# Changing an antibody Fv against the Spo0A C-terminal domain protein

The target is the sporulation initiation factor Spo0A C-terminal domain-containing protein from Bacillota.

Target sequence: MNKKSIYRKVAKEYGVSVQEVKQEMQAALEHTYKNTPNDGITGAWQNKVPKKGEIPTPDELLRYAQREFLWKENGKG

Starting Fv, numbered sequentially along each chain: VH: QVQLVQSGAEVQKPGASVKVSCKASGYILVLYSMNWVRQATGQGLEWMGWMILFSGRTGYAQKFQGRVTLTRNTSISTAYMELTSLRSEDTAVYYCATRDIFSLPSPLRLDYWGQGTLVTVSS VL: DIQLTQSPSSLSASVGDSVTITCRASQGIGSDLAWYQQRPGKVPEVLIYAASNLQSGVPSRFSGSGSGTDFTLTISSLQPEDVATYYCQKDSSAQWTFGQGTRLEIK

Predicted starting complex, target first:
């Protein structure tokens, strides 16, 4: 399933527009990356997400999540 | 390791309110909704509502509309379920549970449940 | 709202038996159905998602089938640890519905 289809599925299921999904995800990502919880875990996962800027885009996050599943299967982790 | 840790057991009188917290750690919470489910002793699972964590948008089961409110803190790491106008039949274990909203294959679990919070409503 | 009705409400079987639990939806739900196991004193855990997909780490003696309105969970070669209540769930991110549960006891 490509990223456009993923956003449309979420938008349809929750009754919002695709633009709203992307804008709200971006705002949450910005807040989350600027306010990392002091739990010893979240910061490590945030640093693993490839990103061109300081804050990953929704597309960058989705691409990372999809790729990470394939790596874990190979690593028998 | 991803975890959902809920607040401790509550005892309330009829007519009061209860607010149960659910703290998530180890998640990329932008990818998830938080759902709330309750279970009275010896009874089945009853869904109460959802929240999209990145937006704070909510949806409620019709049975609970008007009595349940789902919120989250500003860091979106803690979700809350508040149930008002409590009755004895609201006595149950209340669970929070995450659901990936993008249906992604992941080391990020598709479905994980908190340990449950017993809420007892008695005179 | 969609209702899910499980059958039977309870059953008792012996180790090594094969059992079948059914779930009927009040209207078509495609393959949007999950099966959960709740062992005594434990939180619910997913066994099957999207009607027939086995969750990672779940023994292969569990299998799911069906689409539309009629769904089946089959447990082959029952083991003592399978004592639990089993629930079907409409597997939608926007609204969950649970069946009433099927209690399984082992003699």
């Amino acid at each position: 399933m490509n990223k456009k289809s993923i956003y449309r599925k979420v938008a349809k299921e929750y009754g919002v527009s695709v633009q709203e999904v992307k804008q709200e995800m971006q705002a949450a990502l910005e807040h989350t990356y600027k306010n990392t919880p002091n739990d010893g875990i979240t910061g490590a996962w945030q640093n693993k997400v490839p990103k061109k800027g300081e804050i990953p885009t929704p597309d960058e996050l989705l691409r990372y999540a999809q790729r990470e599943f394939l790596w874990k299967e190979n690593g028998k982790g | 390791q991803v975890q959902l840790v809920q607040s401790g057991a509550e005892v309330q009188k009829p007519g009061a309110s209860v607010k149960v917290s659910c703290k998530a750690s180890g998640y990329i919470l932008v990818l998830y909704s938080m759902n709330w489910v309750r279970q009275a002793t010896g009874q089945g699972l009853e869904w109460m509502g959802w929240m999209i964590l990145f937006s704070g948008r909510t949806g409620y089961a019709q049975k609970f509309q008007g009595r349940v409110t789902l919120t989250r803190n500003t860091s979106i790491s803690t979700a809350y379920m508040e149930l008002t106008s409590l009755r004895s039949e609201d006595t149950a274990v209340y669970y929070c549970a995450t659901r990936d909203i993008f249906s992604l294959p992941s080391p990020l679990r598709l479905d994980y449940w908190g340990q449950g919070t017993l809420v007892t409503v008695s005179s | 709202d969609i209702q899910l009705t499980q059958s039977p409400s309870s059953l008792s079987a012996s180790v090594g038996d094969s059992v079948t639990i059914t779930c009927r939806a009040s209207q078509g739900i495609g393959s949007d159905l999950a099966w959960y196991q709740q062992r005594p004193g434990k939180v619910p855990e997913v066994l099957i998602y999207a009607a027939s997909n086995l969750q990672s780490g779940v023994p292969s003696r569990f299998s799911g089938s069906g689409s539309g309105t009629d769904f089946t969970l089959t447990i082959s070669s029952l083991q003592p640890e399978d004592v639990a209540t089993y629930y079907c769930q409409k597997d939608s991110s926007a609204q969950w519905t649970f069946g009433q549960g099927t209690r399984l006891e082992i003699k």

All structures and binding outcomes here are computed predictions, not measurements.

## Step 1: heavy F54->I

What is the expected effect of heavy F54->I on binding? It is likely much impaired relative to the starting Fv, which remains the parent sequence.

In CDR-H2, heavy F54 rests against target V21, E24 and M25. The variant cannot be placed reliably on the target. Isoleucine is also hydrophobic, so this helical patch probably needs the ring's size or flat shape.

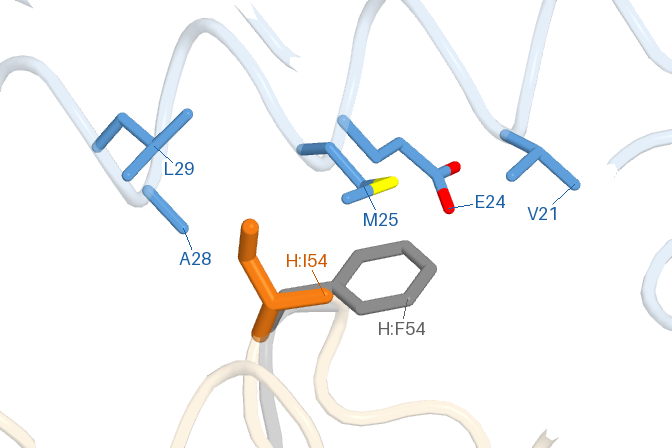
Heavy F54->I laid onto the parent's pose near target V21, E24 and M25, with the old side chain gray, the new one orange and target residues blue. The close-ups each come from a single predicted structure, whose polar contacts are dashed; a bond that most other predictions lack is treated as absent in the text.

## Step 2: heavy S55->G and S106->L, light S93->D

Can this variant out-bind the parent sequence? No, it is predicted to fall short.

Light S93 hydrogen-bonds to target E13 and contacts target Y14. Aspartate only grazes that glutamate, whose negative charge may repel it. Heavy G55 keeps little contact with target E24, and heavy L106 finds no stable partner. The Fv also moves, drawing heavy V30 off target M25, A28 and L29. No single change can be blamed.

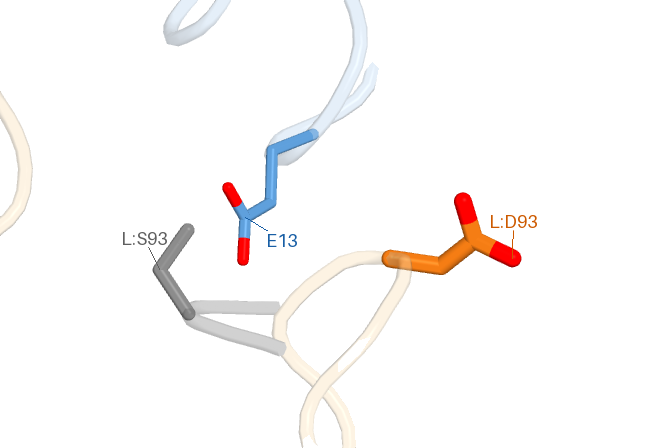
Light S93->D near target E13, with the old binder laid onto the new pose.

## Step 3: heavy V30->A, F54->S and P105->M

Do these changes reduce binding? Yes, predicted binding drops sharply.

In the parent sequence, heavy V30 meets target M25, A28, L29 and L61, heavy F54 covers the adjoining patch, and heavy P105 touches target F69. No dependable complex emerges for the variant. Lost hydrophobic surface at heavy 30 and 54 is a plausible cause.

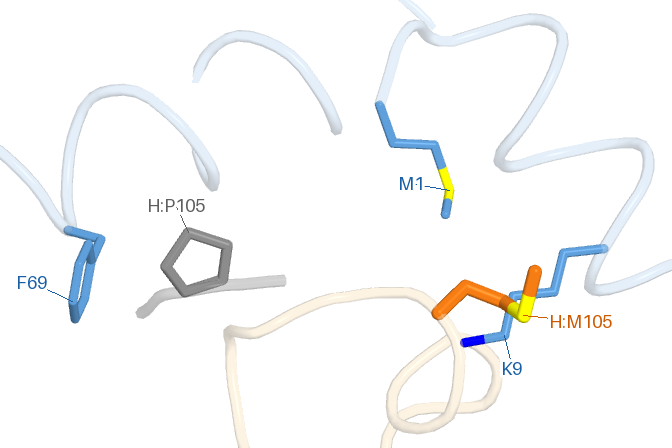
Heavy P105->M laid onto the parent's pose near target M1, K9 and F69.

## Step 4: heavy L108->P

Does heavy L108->P reduce affinity? No, predicted affinity seems to increase, and the change enters the parent sequence.

Neither residue at this CDR-H3 position steadily touches the target, but the Fv resettles. Heavy R99 gains a salt bridge to target E13, heavy I101 a backbone hydrogen bond to target K9, and heavy F54 a contact with target V10. Some contacts go, including heavy S103's hydrogen bond to target K9. Proline restricts the backbone, so it may act by reshaping the loop.

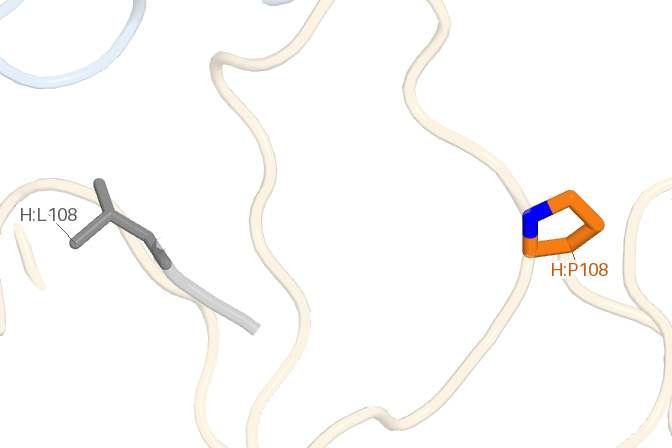
Heavy L108->P, with the old binder laid onto the new pose and no target residue close enough to draw.

## Step 5: heavy I28->S and F54->Y

How is this pair expected to affect binding? It is likely much impaired relative to the parent sequence.

Heavy 28, in CDR-H1, trades target Q46 and L61 for W45. Heavy Y54 keeps target E24 and M25 but loses V10 and V21 as the Fv moves. The added hydroxyl may suit those valines poorly, though the serine could also contribute.

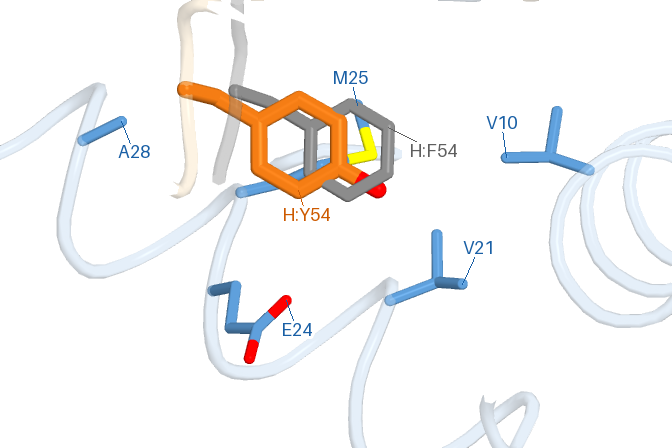
Heavy F54->Y near target V10, V21, E24 and M25.

## Step 6: heavy I52->L, P107->S and Y112->G

Can this variant out-bind the parent sequence? Yes, it is predicted to, and all three changes carry forward.

Heavy L52 lies against target Y14, as isoleucine does. Heavy 107 has no stable partner either way, and heavy G112 gives up the tyrosine's hydrogen bond to target K72. Elsewhere, heavy L104 trades target S5 and K9 for Q66. These contacts do not explain the gain.

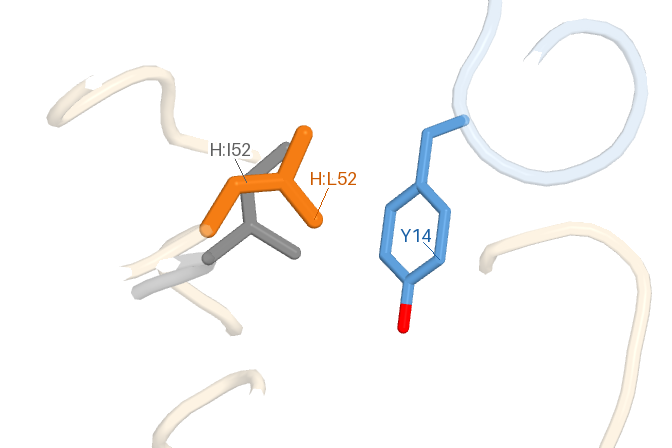
Heavy I52->L beside target Y14.

## Step 7: light S92->N and S93->L

Do these CDR-L3 changes reduce binding? No, they increase predicted binding, and both join the parent sequence.

Light S93 by now only brushes target E13. Leucine lies against target E13 and Y14 and forms a backbone hydrogen bond with the latter, while light N92 makes only faint contact. As the Fv adjusts, heavy S103 hydrogen-bonds to target K9, heavy L110 reaches target F69, and heavy R99 loses its salt bridge. Better nonpolar cover for target Y14 may help, although the leucine is not tested alone.

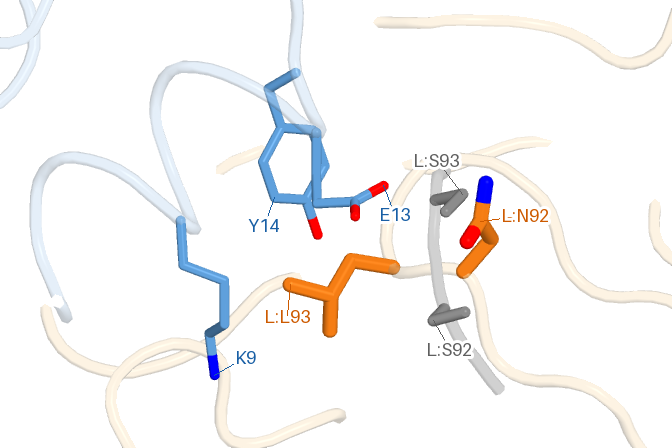
Light S93->L and S92->N near target K9, E13 and Y14, with the old binder laid onto the new pose.

## Step 8: heavy L31->W

Does heavy L31->W reduce affinity? Yes, modelled affinity seems to decrease greatly.

In CDR-H1, heavy L31 touches target L61. Tryptophan reaches target L62, A65 and L70 instead. The bulky ring may fit this helix less well than leucine, despite its wider reach.

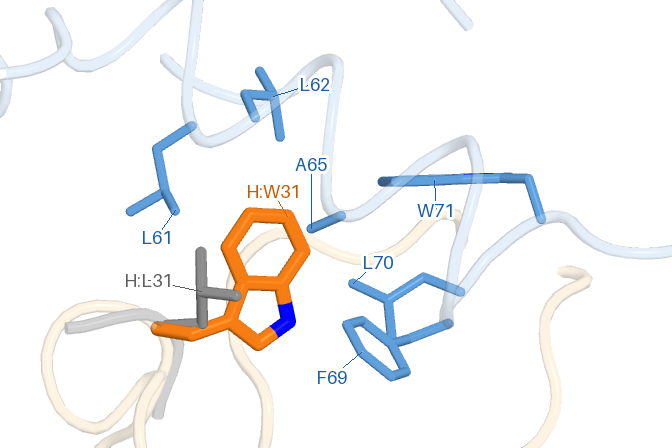
Heavy L31->W near target L61, L62, A65 and L70.

## Step 9: heavy L31->D and S55->R

What binding outcome is expected from this pair? Binding is likely far weaker than for the parent sequence.

Heavy S55 touches only target E24, while arginine adds a salt bridge to target E20 and hydrogen bonds to target Q23 and E24. However, the Fv is displaced, and heavy D31 leaves target L61 to sit near the like-charged target E24. Heavy I28 and V30 also lose hydrophobic contacts. These costs appear to outweigh the new polar bonds.

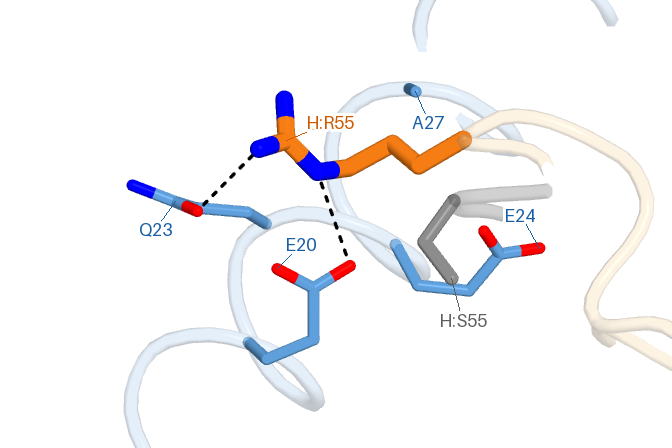
Heavy S55->R near target E20, Q23 and E24, with the old binder laid onto the new pose.

## Step 10: heavy G26->H and F54->N

Can this variant out-bind the parent sequence? No, it is predicted to fall far short.

Heavy G26 only skims target I41, whereas heavy F54 covers target V21, E24 and M25. The variant has no trustworthy placement. A small polar residue replacing the ring is the likelier cause, given step 1, though histidine's effect is unknown.

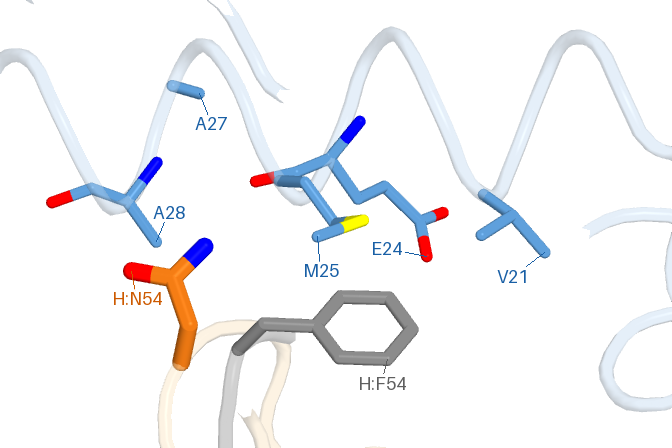
Heavy F54->N laid onto the parent's pose near target V21, E24 and M25.

## Step 11: heavy I28->L, L52->I and D100->G

Do these changes reduce binding? Yes, they reduce predicted binding.

Heavy L28 keeps target W45 but loses L61 and F69. Heavy 52 touches target Y14 either way, and heavy 100 has no stable target partner. Glycine might loosen CDR-H3, but the contacts do not settle the cause.

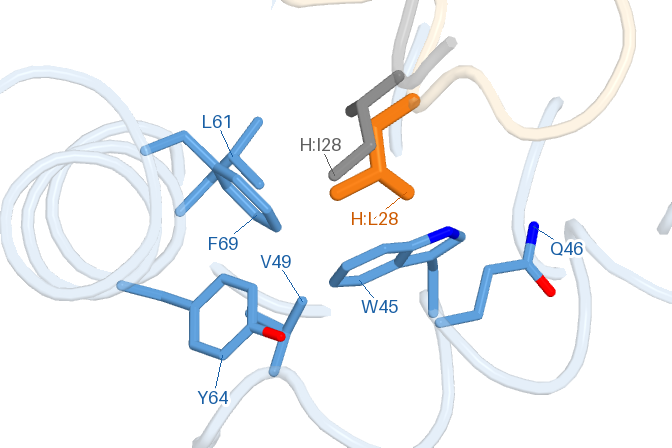
Heavy I28->L near target W45, L61 and F69.

## Step 12: heavy F54->L and F102->L, light L93->Y

Do these changes reduce affinity? Yes, computed affinity seems to fall steeply.

In CDR-H3, heavy F102 nestles among target I6, V10, V21, M25 and L62, next to heavy F54's patch. Leucines may underfill both sites, while tyrosine at light 93 may crowd target E13 and Y14. Without a reliable complex, both ideas remain tentative.

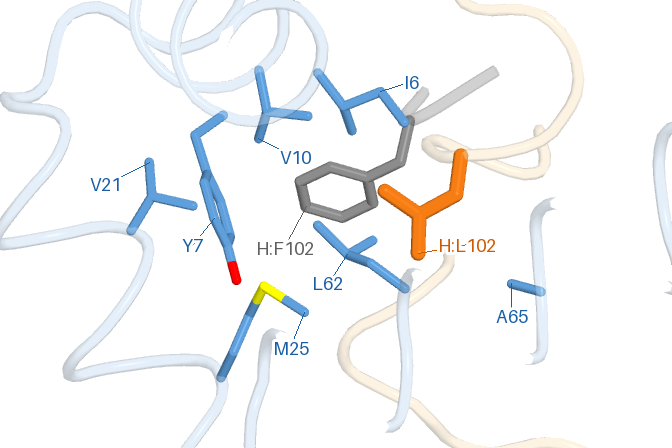
Heavy F102->L among target I6, V10, V21, M25 and L62.

## Step 13: heavy I28->V

How is heavy I28->V expected to affect binding? It is likely comparable to the parent sequence, which keeps isoleucine.

Valine retains target W45 and loses L61 and F69. Those two contacts therefore seem dispensable, suggesting that their loss alone does not explain step 11.

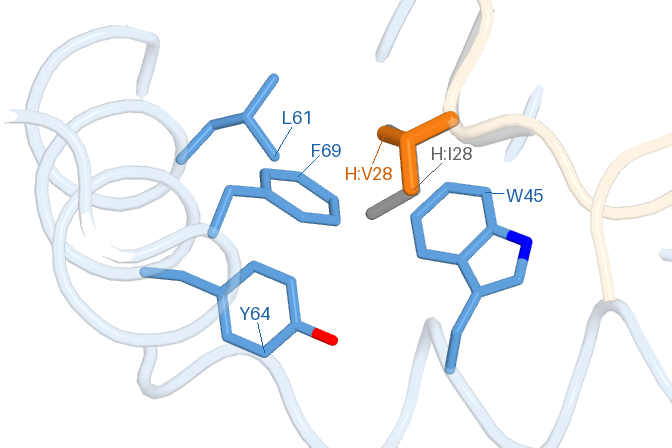
Heavy I28->V near target W45, L61 and F69.

## Step 14: heavy R57->N, S103->L and L104->D

Can this variant out-bind the parent sequence? No, predicted binding falls far short.

Heavy R57 forms salt bridges with target E20 and E24, which neutral asparagine cannot replace. Heavy L103 meets target A65 and Q66 but loses the backbone hydrogen bond to target K9. Heavy D104 abandons the nonpolar target M1 and I6. The Fv also moves, costing light L93 its hydrogen bond. Any of these losses could matter.

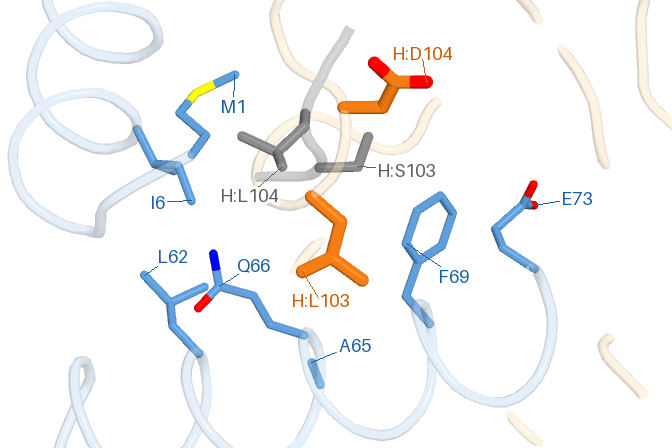
Heavy S103->L and L104->D near target M1, I6, A65 and Q66.

## Step 15: heavy W50->I, I101->T and L104->M

Do these changes reduce binding? Yes, they greatly reduce predicted binding.

Heavy W50 and I101 both contact target Y14, and neither replacement does. Heavy T101 meets target V10 instead, while heavy M104 keeps target I6 and trades M1 for K9. Uncovering target Y14 is a plausible cause, though no change is isolated.

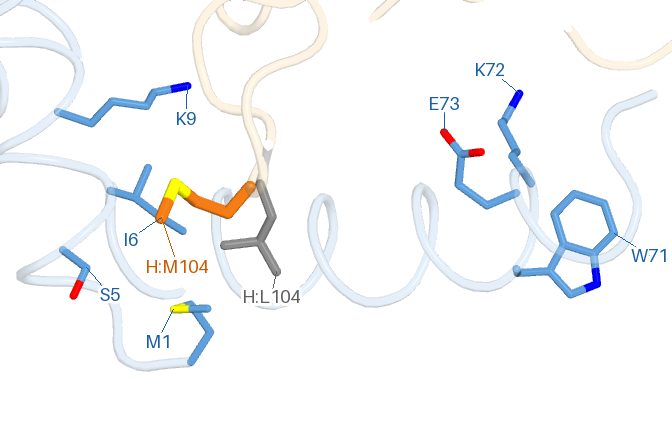
Heavy L104->M near target M1, I6 and K9.

## Step 16: heavy F102->A and S107->N

Does this pair reduce affinity? Yes, predicted affinity seems to decrease.

Heavy A102 makes only glancing contacts where phenylalanine fills a hydrophobic site, and heavy N107 loses target W71. The Fv repositions, bringing heavy I101 to target V10 and heavy L31 to target A65, which may partly compensate.

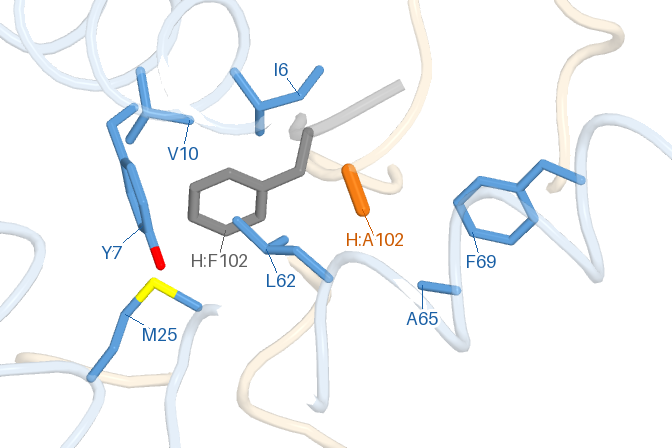
Heavy F102->A near target I6, V10, M25 and L62.

## The resulting design

The best design comes from step 7. It carries heavy I52->L, P107->S, L108->P and Y112->G, with light S92->N and S93->L. It is predicted to bind far better than the starting Fv, through a confidently modelled interface.

Final sequence: VH: QVQLVQSGAEVQKPGASVKVSCKASGYILVLYSMNWVRQATGQGLEWMGWMLLFSGRTGYAQKFQGRVTLTRNTSISTAYMELTSLRSEDTAVYYCATRDIFSLPSSPRLDGWGQGTLVTVSS VL: DIQLTQSPSSLSASVGDSVTITCRASQGIGSDLAWYQQRPGKVPEVLIYAASNLQSGVPSRFSGSGSGTDFTLTISSLQPEDVATYYCQKDNLAQWTFGQGTRLEIK

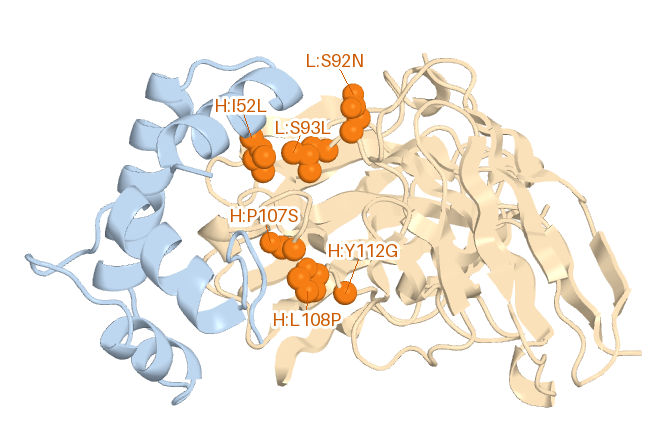
The whole final complex, with the target pale blue, the binder pale orange and side chains that differ from the start as orange spheres.

## What this target wants from a binder

The predictions favor a hydrophobic center, with phenylalanines at heavy 54 and 102 around target V21 and M25. Evidence is strongest at heavy 54, where every variant lacking phenylalanine fares far worse. Nearby, aliphatic heavy V30 and L31 suit target L61, and heavy 28 accepts isoleucine or valine against target W45.

They also favor surrounding target Y14 with nonpolar heavy W50, L52 and I101 and light L93, and pairing heavy R57 with target E20 and E24, although this evidence comes from combined changes. Proline at heavy 108 improves predicted binding by itself, without steady target contact.

The predictions argue against tryptophan at heavy 31 and, less directly, against shrinking heavy 102 or placing aspartate at heavy 31, heavy 104 or light 93.